Designing a small helical binder for TonB from Xanthomonadales

How do you grip a protein surface crowded with arginines? Each arginine has a charged tip that pairs with carboxylates and a hydrocarbon stem that can pack against nonpolar groups, and both are flexible and usually exposed to water. That is the problem posed by this largely helical site on the energy transducer TonB from Xanthomonadales, where acidic and nonpolar residues lie among the arginines.

Target sequence: MPDNPPPEPPPEVADVITDNPEGIAIAPPAPPAPDRGDGPREVAPSVDMSMMRARPPRYPPAMLRRGVQGEVMLRILVSADGRPEKIEVEKSSGHREFDRSAMQAARNWRFNAGVRDGASFAGWALVPVRFTLAD

Starting binder, 74 residues: SEYRRLFEEFKAAYERTGDFNDTAYNYLEGVDDYMDINGASPKQEALLDQLAKVYEYDQDVDALIALGEELAAA

Predicted complex (target, then binder):
Amino acid sequence: MPDNPPPEPPPEVADVITDNPEGIAIAPPAPPAPDRGDGPREVAPSVDMSMMRARPPRYPPAMLRRGVQGEVMLRILVSADGRPEKIEVEKSSGHREFDRSAMQAARNWRFNAGVRDGASFAGWALVPVRFTLAD
Amino acid sequence: SEYRRLFEEFKAAYERTGDFNDTAYNYLEGVDDYMDINGASPKQEALLDQLAKVYEYDQDVDALIALGEELAAA
Repeated sequence: MPDNPPPEPPPEVADVITDNPEGIAIAPPAPPAPDRGDGPREVAPSVDMSMMRARPPRYPPAMLRRGVQGEVMLRILVSADGRPEKIEVEKSSGHREFDRSAMQAARNWRFNAGVRDGASFAGWALVPVRFTLAD
Repeated sequence: SEYRRLFEEFKAAYERTGDFNDTAYNYLEGVDDYMDINGASPKQEALLDQLAKVYEYDQDVDALIALGEELAAA
């Protein structure tokens, strides 16, 4: 199955500050991509924010102890039924611990499948994951 | 050893739950954290790298167990 070209990435994730030591970073995306009037109606795959909020990435203890923050960009092949079929690190945070945590969490998330002309399709989503510490 | 303890904890948790993603992550997190505090030999670091790749790309419990046993014995 040929991969769809990646849609435009979702808006950059704003800091999601948490008071707990498990700091998480995934802001809701900006408003859904607008319907493009010059082509087939298509909505890109996106992360289901309710599931992501229920199952946030864990802040790795070594990173938390050292006060280190970071951001990883995941590239996720979202199935037509909203499940992550393949998870890749598109851009590493520079810290394997953050990258691994984001990948682990993403395996448990659900996604909004891409929709084209009323039918769901499998497609790639870019999901930024930012690890920040509340103070 | 702490590597033995972490490895045995992973195996027991996986046997109880069948949840490779969660239990293998917890194991690797523990190993990473222990090495961060105490340091590791080059062999131990190489084994962690191999464990991490199996977790990240293969999700292969048998491969992880083989490498984990090797790390626990190192």

Every structure here is computed, and every verdict on binding comes from those models rather than from measurement. The binder meets the target mainly through its second and third helices. Each step changes the binder and is compared with the template, meaning the best design up to that point.

Step 1. The change is p.Leu28Tyr, in helix 2, where leucine packs against the target's Arg100. Relative to the template, this makes a far poorer predicted binder. No reliable bound arrangement emerges, so there are no new contacts to read. A plausible explanation is that a rigid aromatic ring needs more room than this position offers.

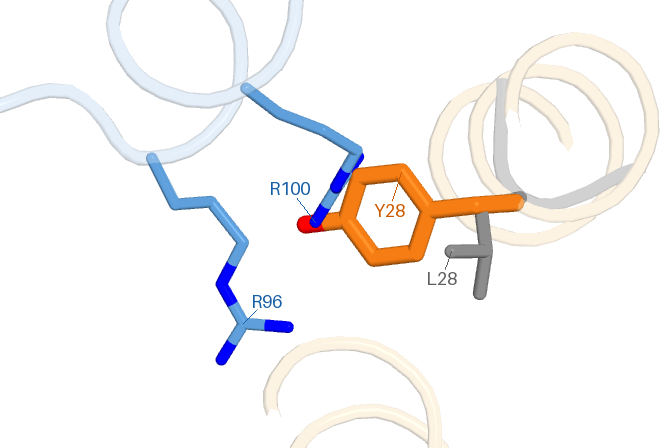
The p.Leu28Tyr variant laid onto the template's pose, with the old side chain gray, the new one orange and the target's Arg96 and Arg100 blue. Only one of the repeated predictions is pictured each time, with dashes for its possible hydrogen bonds; a bond that most other predictions lack is treated as absent in the text.

Step 2. Two changes come together, p.Tyr55Phe in helix 3 and p.Gln59Leu in the following loop. Tyr55 packs on the target's Arg100 and Gln104 and hydrogen-bonds to Arg107, against which Gln59 also rests. The binder ends up with better predicted binding, and this pair becomes part of the template. Phe55 keeps the packing and bonds to Arg107 through its own backbone, while Leu59 lies against that same arginine. The binder's Asp32 and Glu45 also gain salt bridges to the target's Arg96. Less polar side chains may suit the arginine stems, but neither change can be credited alone.

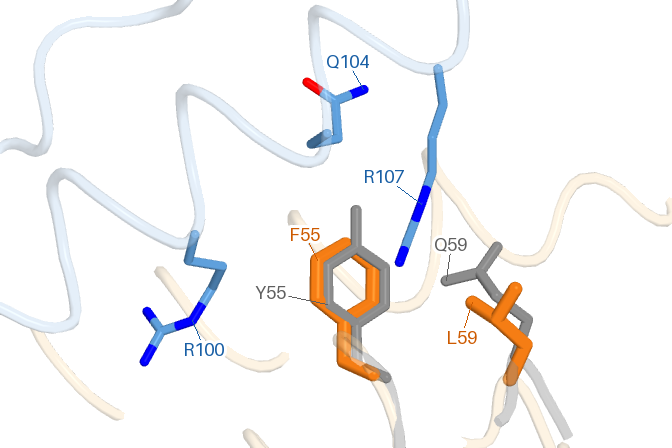
The p.Tyr55Phe and p.Gln59Leu changes beside the target's Arg100, Gln104 and Arg107.

Step 3. Next is p.Phe55Pro, replacing the ring that lies on the target's Arg100 and Gln104. The modelled interface comes out worse than the template's. Pro55 makes no consistent contact and the binder shifts. Its Asn21 loses hold of the target's Gln104 and Arg107, although Asp22 picks up a hydrogen bond to Gln104. Losing the ring and straining the helix probably both contribute.

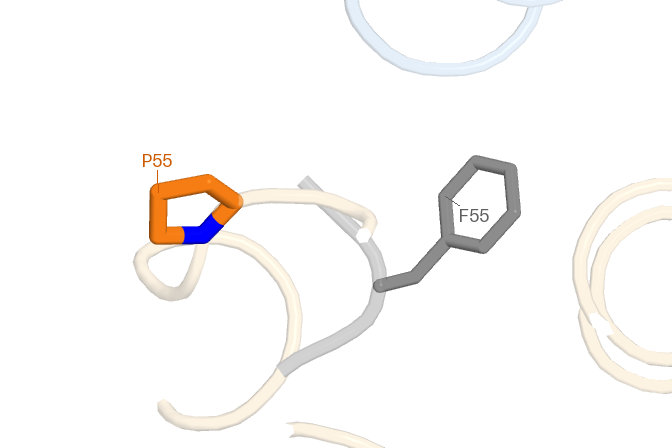
The p.Phe55Pro change, with the old binder laid onto the new pose and no target residue near enough to draw.

Step 4. The change p.Asn21Gln lengthens a helix 2 residue that packs on the target's Gln104 and Arg107, hydrogen-bonding to the backbone of the former and to the latter. This gives a much poorer predicted binder than the template. Gln21 retains only packing on Arg107. The binder's Asp22, Tyr25 and Asn26 all lose the target's Arg58, and new links (Asp19 to Arg107, Asp22 to Gln104, Glu29 to Arg58) do not compensate. The extra methylene likely carries the amide past its partners.

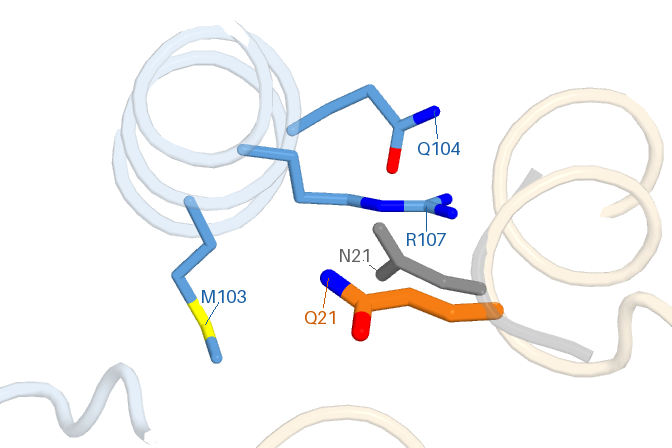
The p.Asn21Gln change near the target's Met103, Gln104 and Arg107, with the old binder laid onto the new pose.

Step 5. With p.Leu28Phe, the leucine resting on the target's Arg100 is again replaced. The binder is predicted to bind far worse, and the model cannot place it with confidence. Since phenylalanine fares like tyrosine, the ring's bulk or shape is a likelier problem than the hydroxyl.

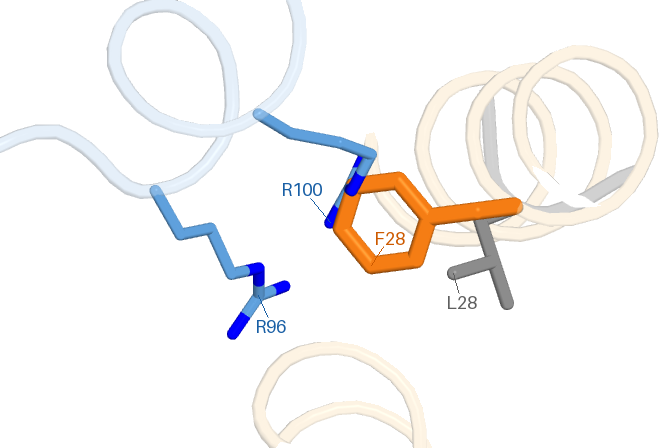
The p.Leu28Phe variant laid onto the template's pose, near the target's Arg96 and Arg100.

Step 6. The change p.Phe55Ile puts a branched aliphatic group where the ring packs on the target's Arg100 and Gln104. The computed interface is far worse than the template's, with no trustworthy pose. Hydrophobicity alone seems insufficient, perhaps because isoleucine lacks the ring's reach and flat face.

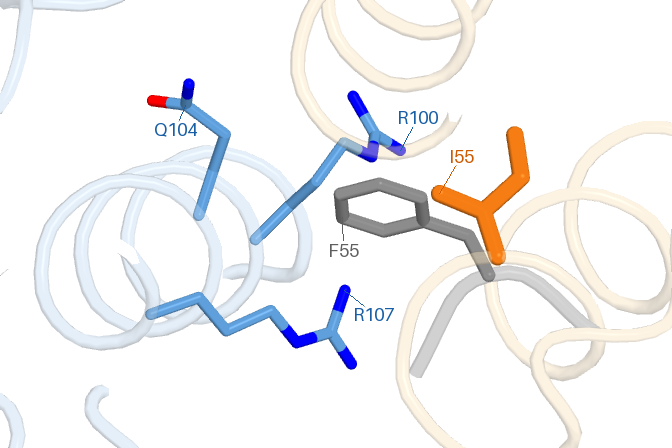
The p.Phe55Ile variant laid onto the template's pose, by the target's Arg100, Gln104 and Arg107.

Step 7. This step combines p.Glu29Pro and p.Leu48Pro. In the template, Glu29 packs on the target's Pro60 and Pro61 and pairs with Arg100, while Leu48 packs on Arg96. The result is a far poorer predicted binder that finds no convincing placement. Proline lacks the backbone NH a helix relies on, so helices 2 and 3 may both suffer, though the two effects cannot be separated.

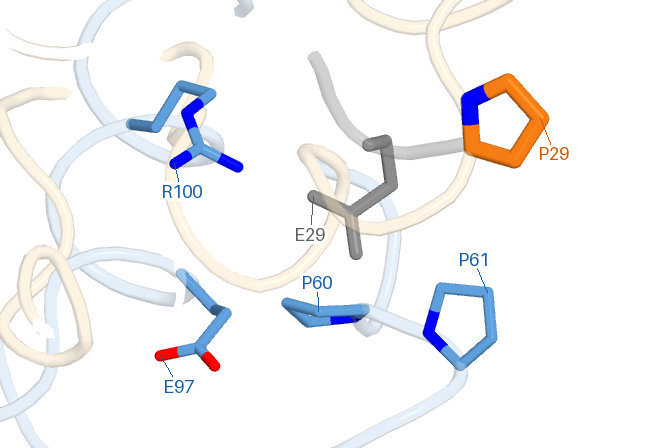
The p.Glu29Pro change laid onto the template's pose, near the target's Pro60, Pro61, Glu97 and Arg100.

Step 8. In p.Asp36Pro, the outgoing helix 2 aspartate touches the target's Ala62 and forms salt bridges with Arg65 and Arg66. Predicted binding ends up much worse, and the complex has no dependable geometry. The cause could be the missing charge, a distorted helix, or both.

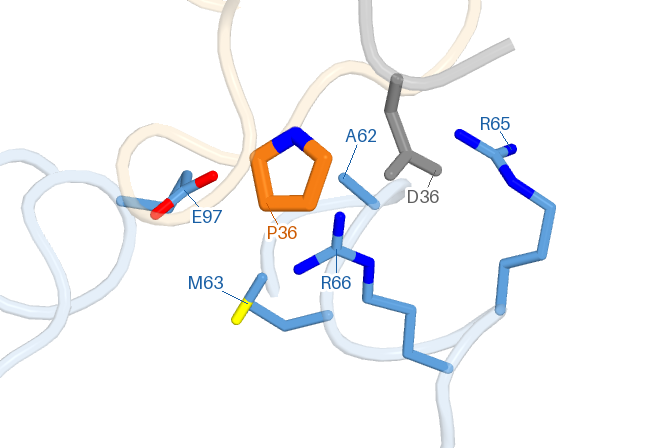
The p.Asp36Pro variant laid onto the template's pose, facing the target's Ala62, Arg65 and Arg66.

Step 9. The changes are p.Ile37Val and p.Glu45Gly. Ile37 packs on the target's Arg65, and Glu45, in helix 3, forms a salt bridge with Arg96. The modelled interface falls far below the template's. Val37 and Gly45 only graze their respective arginines. Both side chains are probably too short, and glycine may also loosen the helix, but their shares of the loss are unknown.

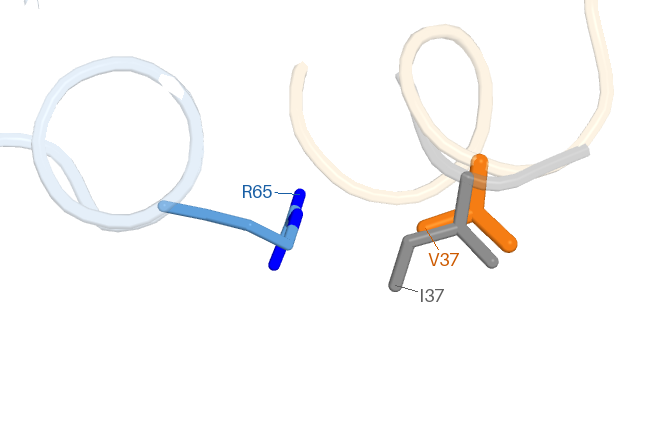
The p.Ile37Val change next to the target's Arg65.

Step 10. The change p.Glu56Met affects a helix 3 residue that packs on the target's Met103 and bonds to Arg107 through its own backbone. This makes a better predicted binder, and Met56 is carried forward. It keeps both contacts and adds packing on the target's Asp99 and Arg100. A long, flexible, uncharged chain probably fits this patch well, and it avoids placing a negative charge near Asp99.

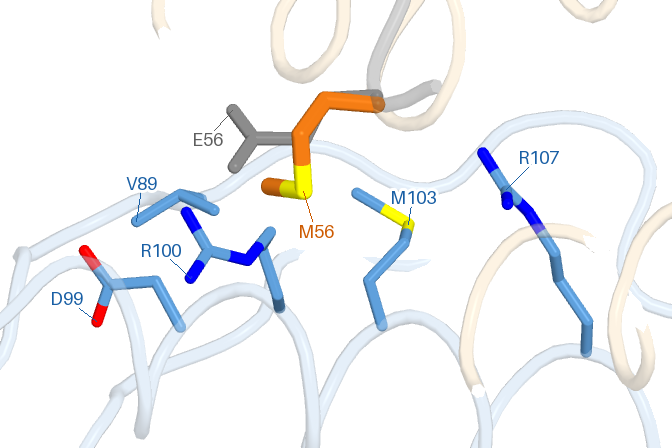
The p.Glu56Met change among the target's Val89, Asp99, Arg100, Met103 and Arg107.

Step 11. Here p.Glu29Tyr accompanies p.Met56Ile. Glu29 now rests on the target's Pro61, while Met56 spans Asp99, Arg100 and Met103. The binder is expected to bind far worse. Tyr29 still touches Pro61, joined by the binder's Asp33, and Ile56 keeps its contacts except for Asp99. Such modest differences do not explain so large a drop. Shorter reach at 56 or lost charge at 29 could be involved.

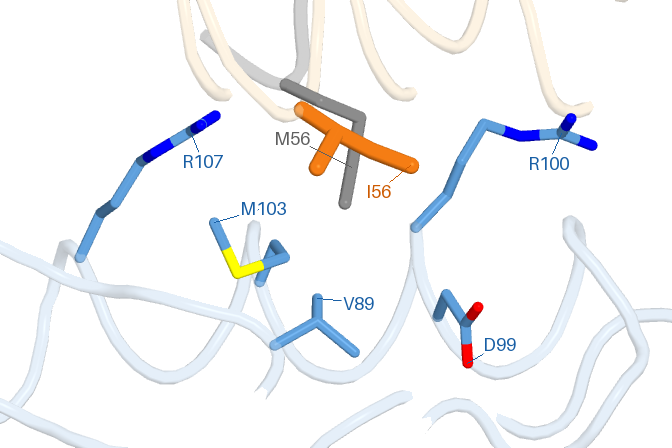
The p.Met56Ile change with the target's Asp99, Arg100, Met103 and Arg107.

Step 12. The change p.Asp32Glu extends a helix 2 acid that bridges the target's Arg96 and Arg100 while pressing against the like-charged Glu97. The predicted interface is about equal to the template's, and Asp32 stays. Glu32 reproduces all these contacts, including the close approach to Glu97. The flexible arginines can presumably accommodate either length.

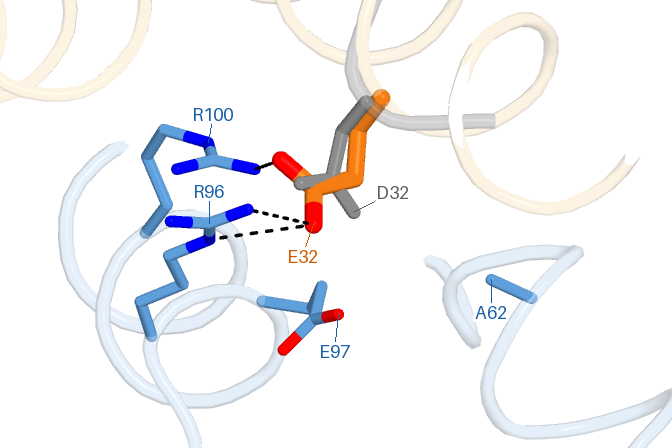
The p.Asp32Glu change near the target's Arg96, Glu97 and Arg100.

Step 13. With p.Phe55Trp, a larger ring replaces the one packed on the target's Arg100 and Gln104. Relative to the template, the predicted binder is far poorer. Trp55 keeps that packing and reaches Met103, but its backbone loses the hydrogen bond to Arg107. The indole may be too large to let the helix sit properly, despite the added contact.

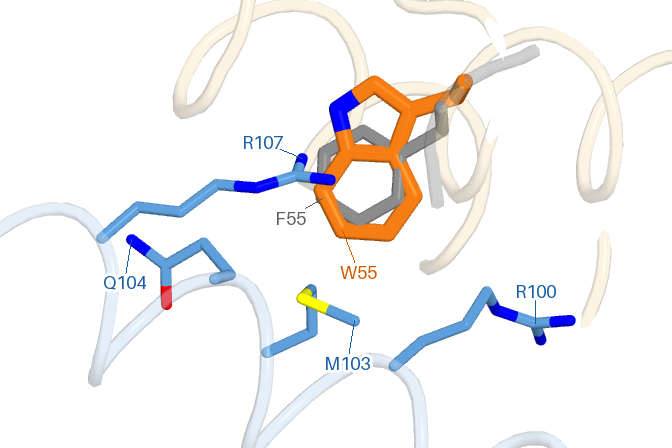
The p.Phe55Trp change against the target's Arg100, Met103, Gln104 and Arg107.

Step 14. The change p.Phe55Lys puts a flexible, charged chain in the ring's place by the target's Arg100, Gln104 and Arg107. Modelled binding ends up far worse, with no well-defined complex. Lysine gives up the flat packing surface and brings positive charge between two arginines, and both effects are probably unfavorable.

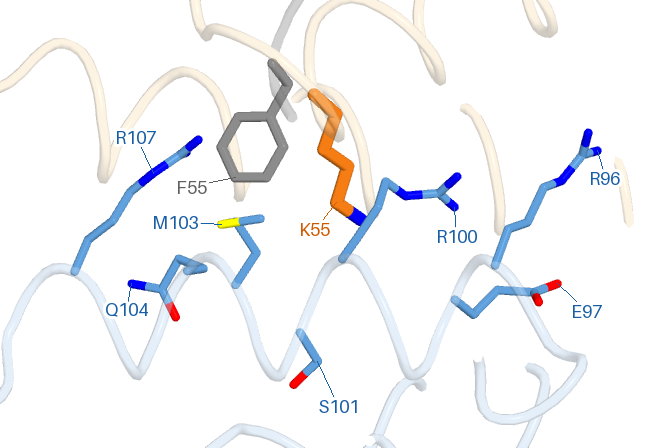
The p.Phe55Lys variant laid onto the template's pose, with target residues including Arg100, Gln104 and Arg107.

Step 15. The change p.Ala52Asp is in helix 3, where alanine only brushes the target's Arg100. The computed interface is better than the template's, and Asp52 is kept. It forms a salt bridge with Arg100. The likely benefit is that a nearly idle position now engages the charged tip of an arginine already flanked by the binder's Leu28, Phe55 and Met56.

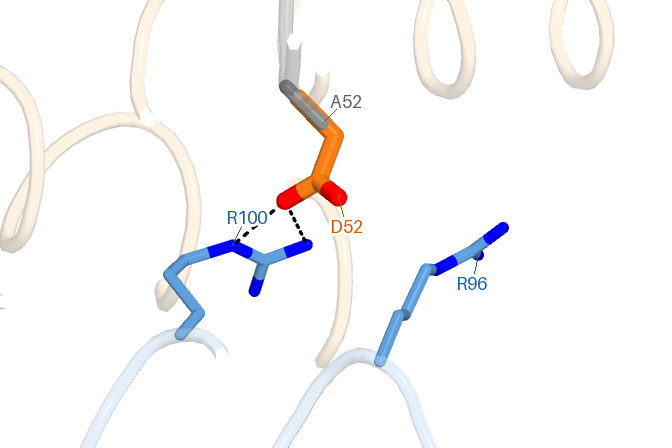
The p.Ala52Asp change near the target's Arg96 and Arg100.

Step 16. This step pairs p.Glu29Ile with p.Asp52Ser, replacing a glutamate on the target's Pro61 and the aspartate paired with Arg100. It makes a far poorer predicted binder, whose position on the target is uncertain. Removing two negative charges opposite so many arginines is a plausible cause, although neither change is tested alone.

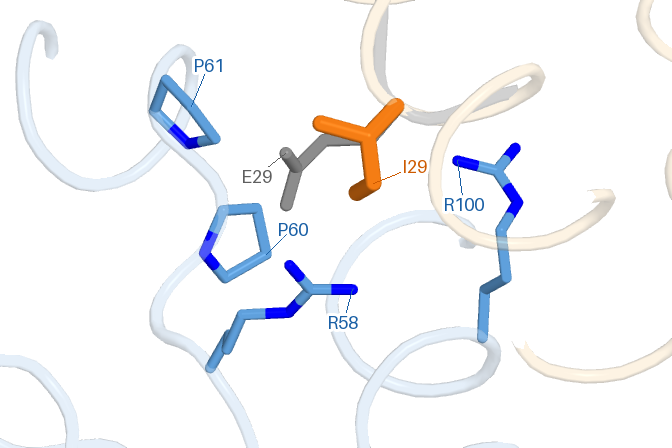
The p.Glu29Ile change laid onto the template's pose, near the target's Arg58, Pro60, Pro61 and Arg100.

Step 17. The change p.Tyr25Phe removes the hydroxyl from a helix 2 ring that packs on the target's Arg58, Arg100, Ser101 and Gln104. The binder is predicted to bind about as well as before, and the template keeps Tyr25. Phe25 loses only the Arg58 contact, suggesting that the ring does most of the work.

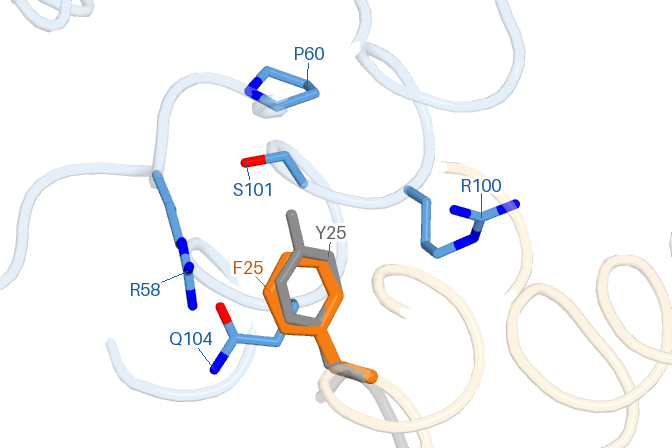
The p.Tyr25Phe change among the target's Arg58, Arg100, Ser101 and Gln104.

Step 18. In p.Asn21Asp, a carboxylate replaces the amide that hydrogen-bonds to the target's Gln104 backbone and Arg107. The predicted interface is far worse than the template's. Asp21 forms a salt bridge with Arg107 and still packs on and hydrogen-bonds to Gln104, but no longer to its backbone. Aspartate cannot donate a hydrogen bond to a backbone carbonyl. Taken with the glutamine result, this suggests that the position needs both asparagine's length and its amide.

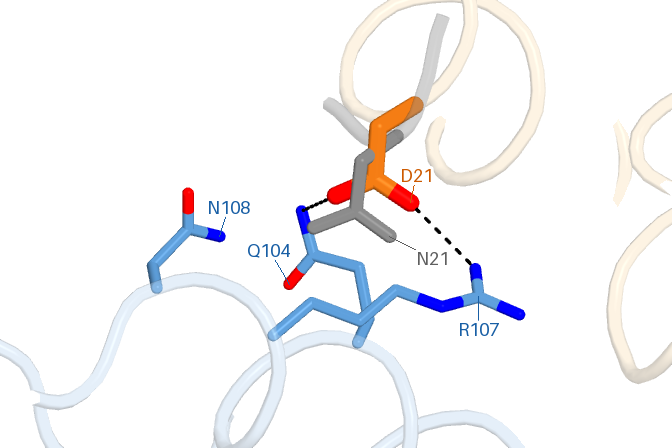
The p.Asn21Asp change beside the target's Gln104, Arg107 and Asn108.

The best design overall is the template from step 15, carrying p.Ala52Asp, p.Tyr55Phe, p.Glu56Met and p.Gln59Leu. Its interface is modelled with confidence, and its predicted binding is far better than the starting binder's.

Final binder: SEYRRLFEEFKAAYERTGDFNDTAYNYLEGVDDYMDINGASPKQEALLDQLDKVFMYDLDVDALIALGEELAAA

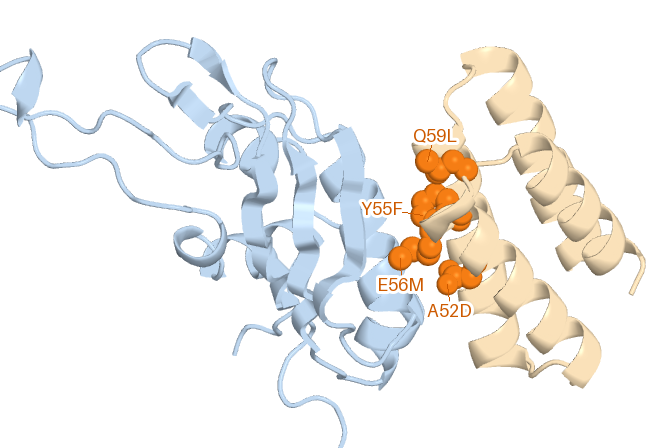
The whole final complex, with the target pale blue, the binder pale orange and the side chains that differ from the start as orange spheres.

For this target, the predictions favor a closely fitted core on the helix bearing Arg100, Met103, Gln104 and Arg107. On the binder, that means asparagine at 21, tyrosine or phenylalanine at 25, leucine at 28, a six-membered aromatic ring at 55 and methionine at 56. Phe55 and Leu59 are supported as a pair.

Around that core, the models favor acids facing the target's arginines. The binder's Asp52 meets Arg100, either acid at 32 bridges Arg96 and Arg100, and Glu45 and Asp49 also meet Arg96. Asp22 pairs with Arg58, Asp33 with Arg65, and Asp36 with Arg65 and Arg66, though most of these acids are not tested individually. Glu29 and Ile37 are prudent to keep, on evidence from paired changes only.

The predictions argue against prolines in the contacting helices, aromatic rings at 28, tryptophan, isoleucine or lysine at 55, and stripping acids from the interface. They also disfavor trading Asn21's backbone hydrogen bond for a salt bridge, even on a surface this rich in arginine.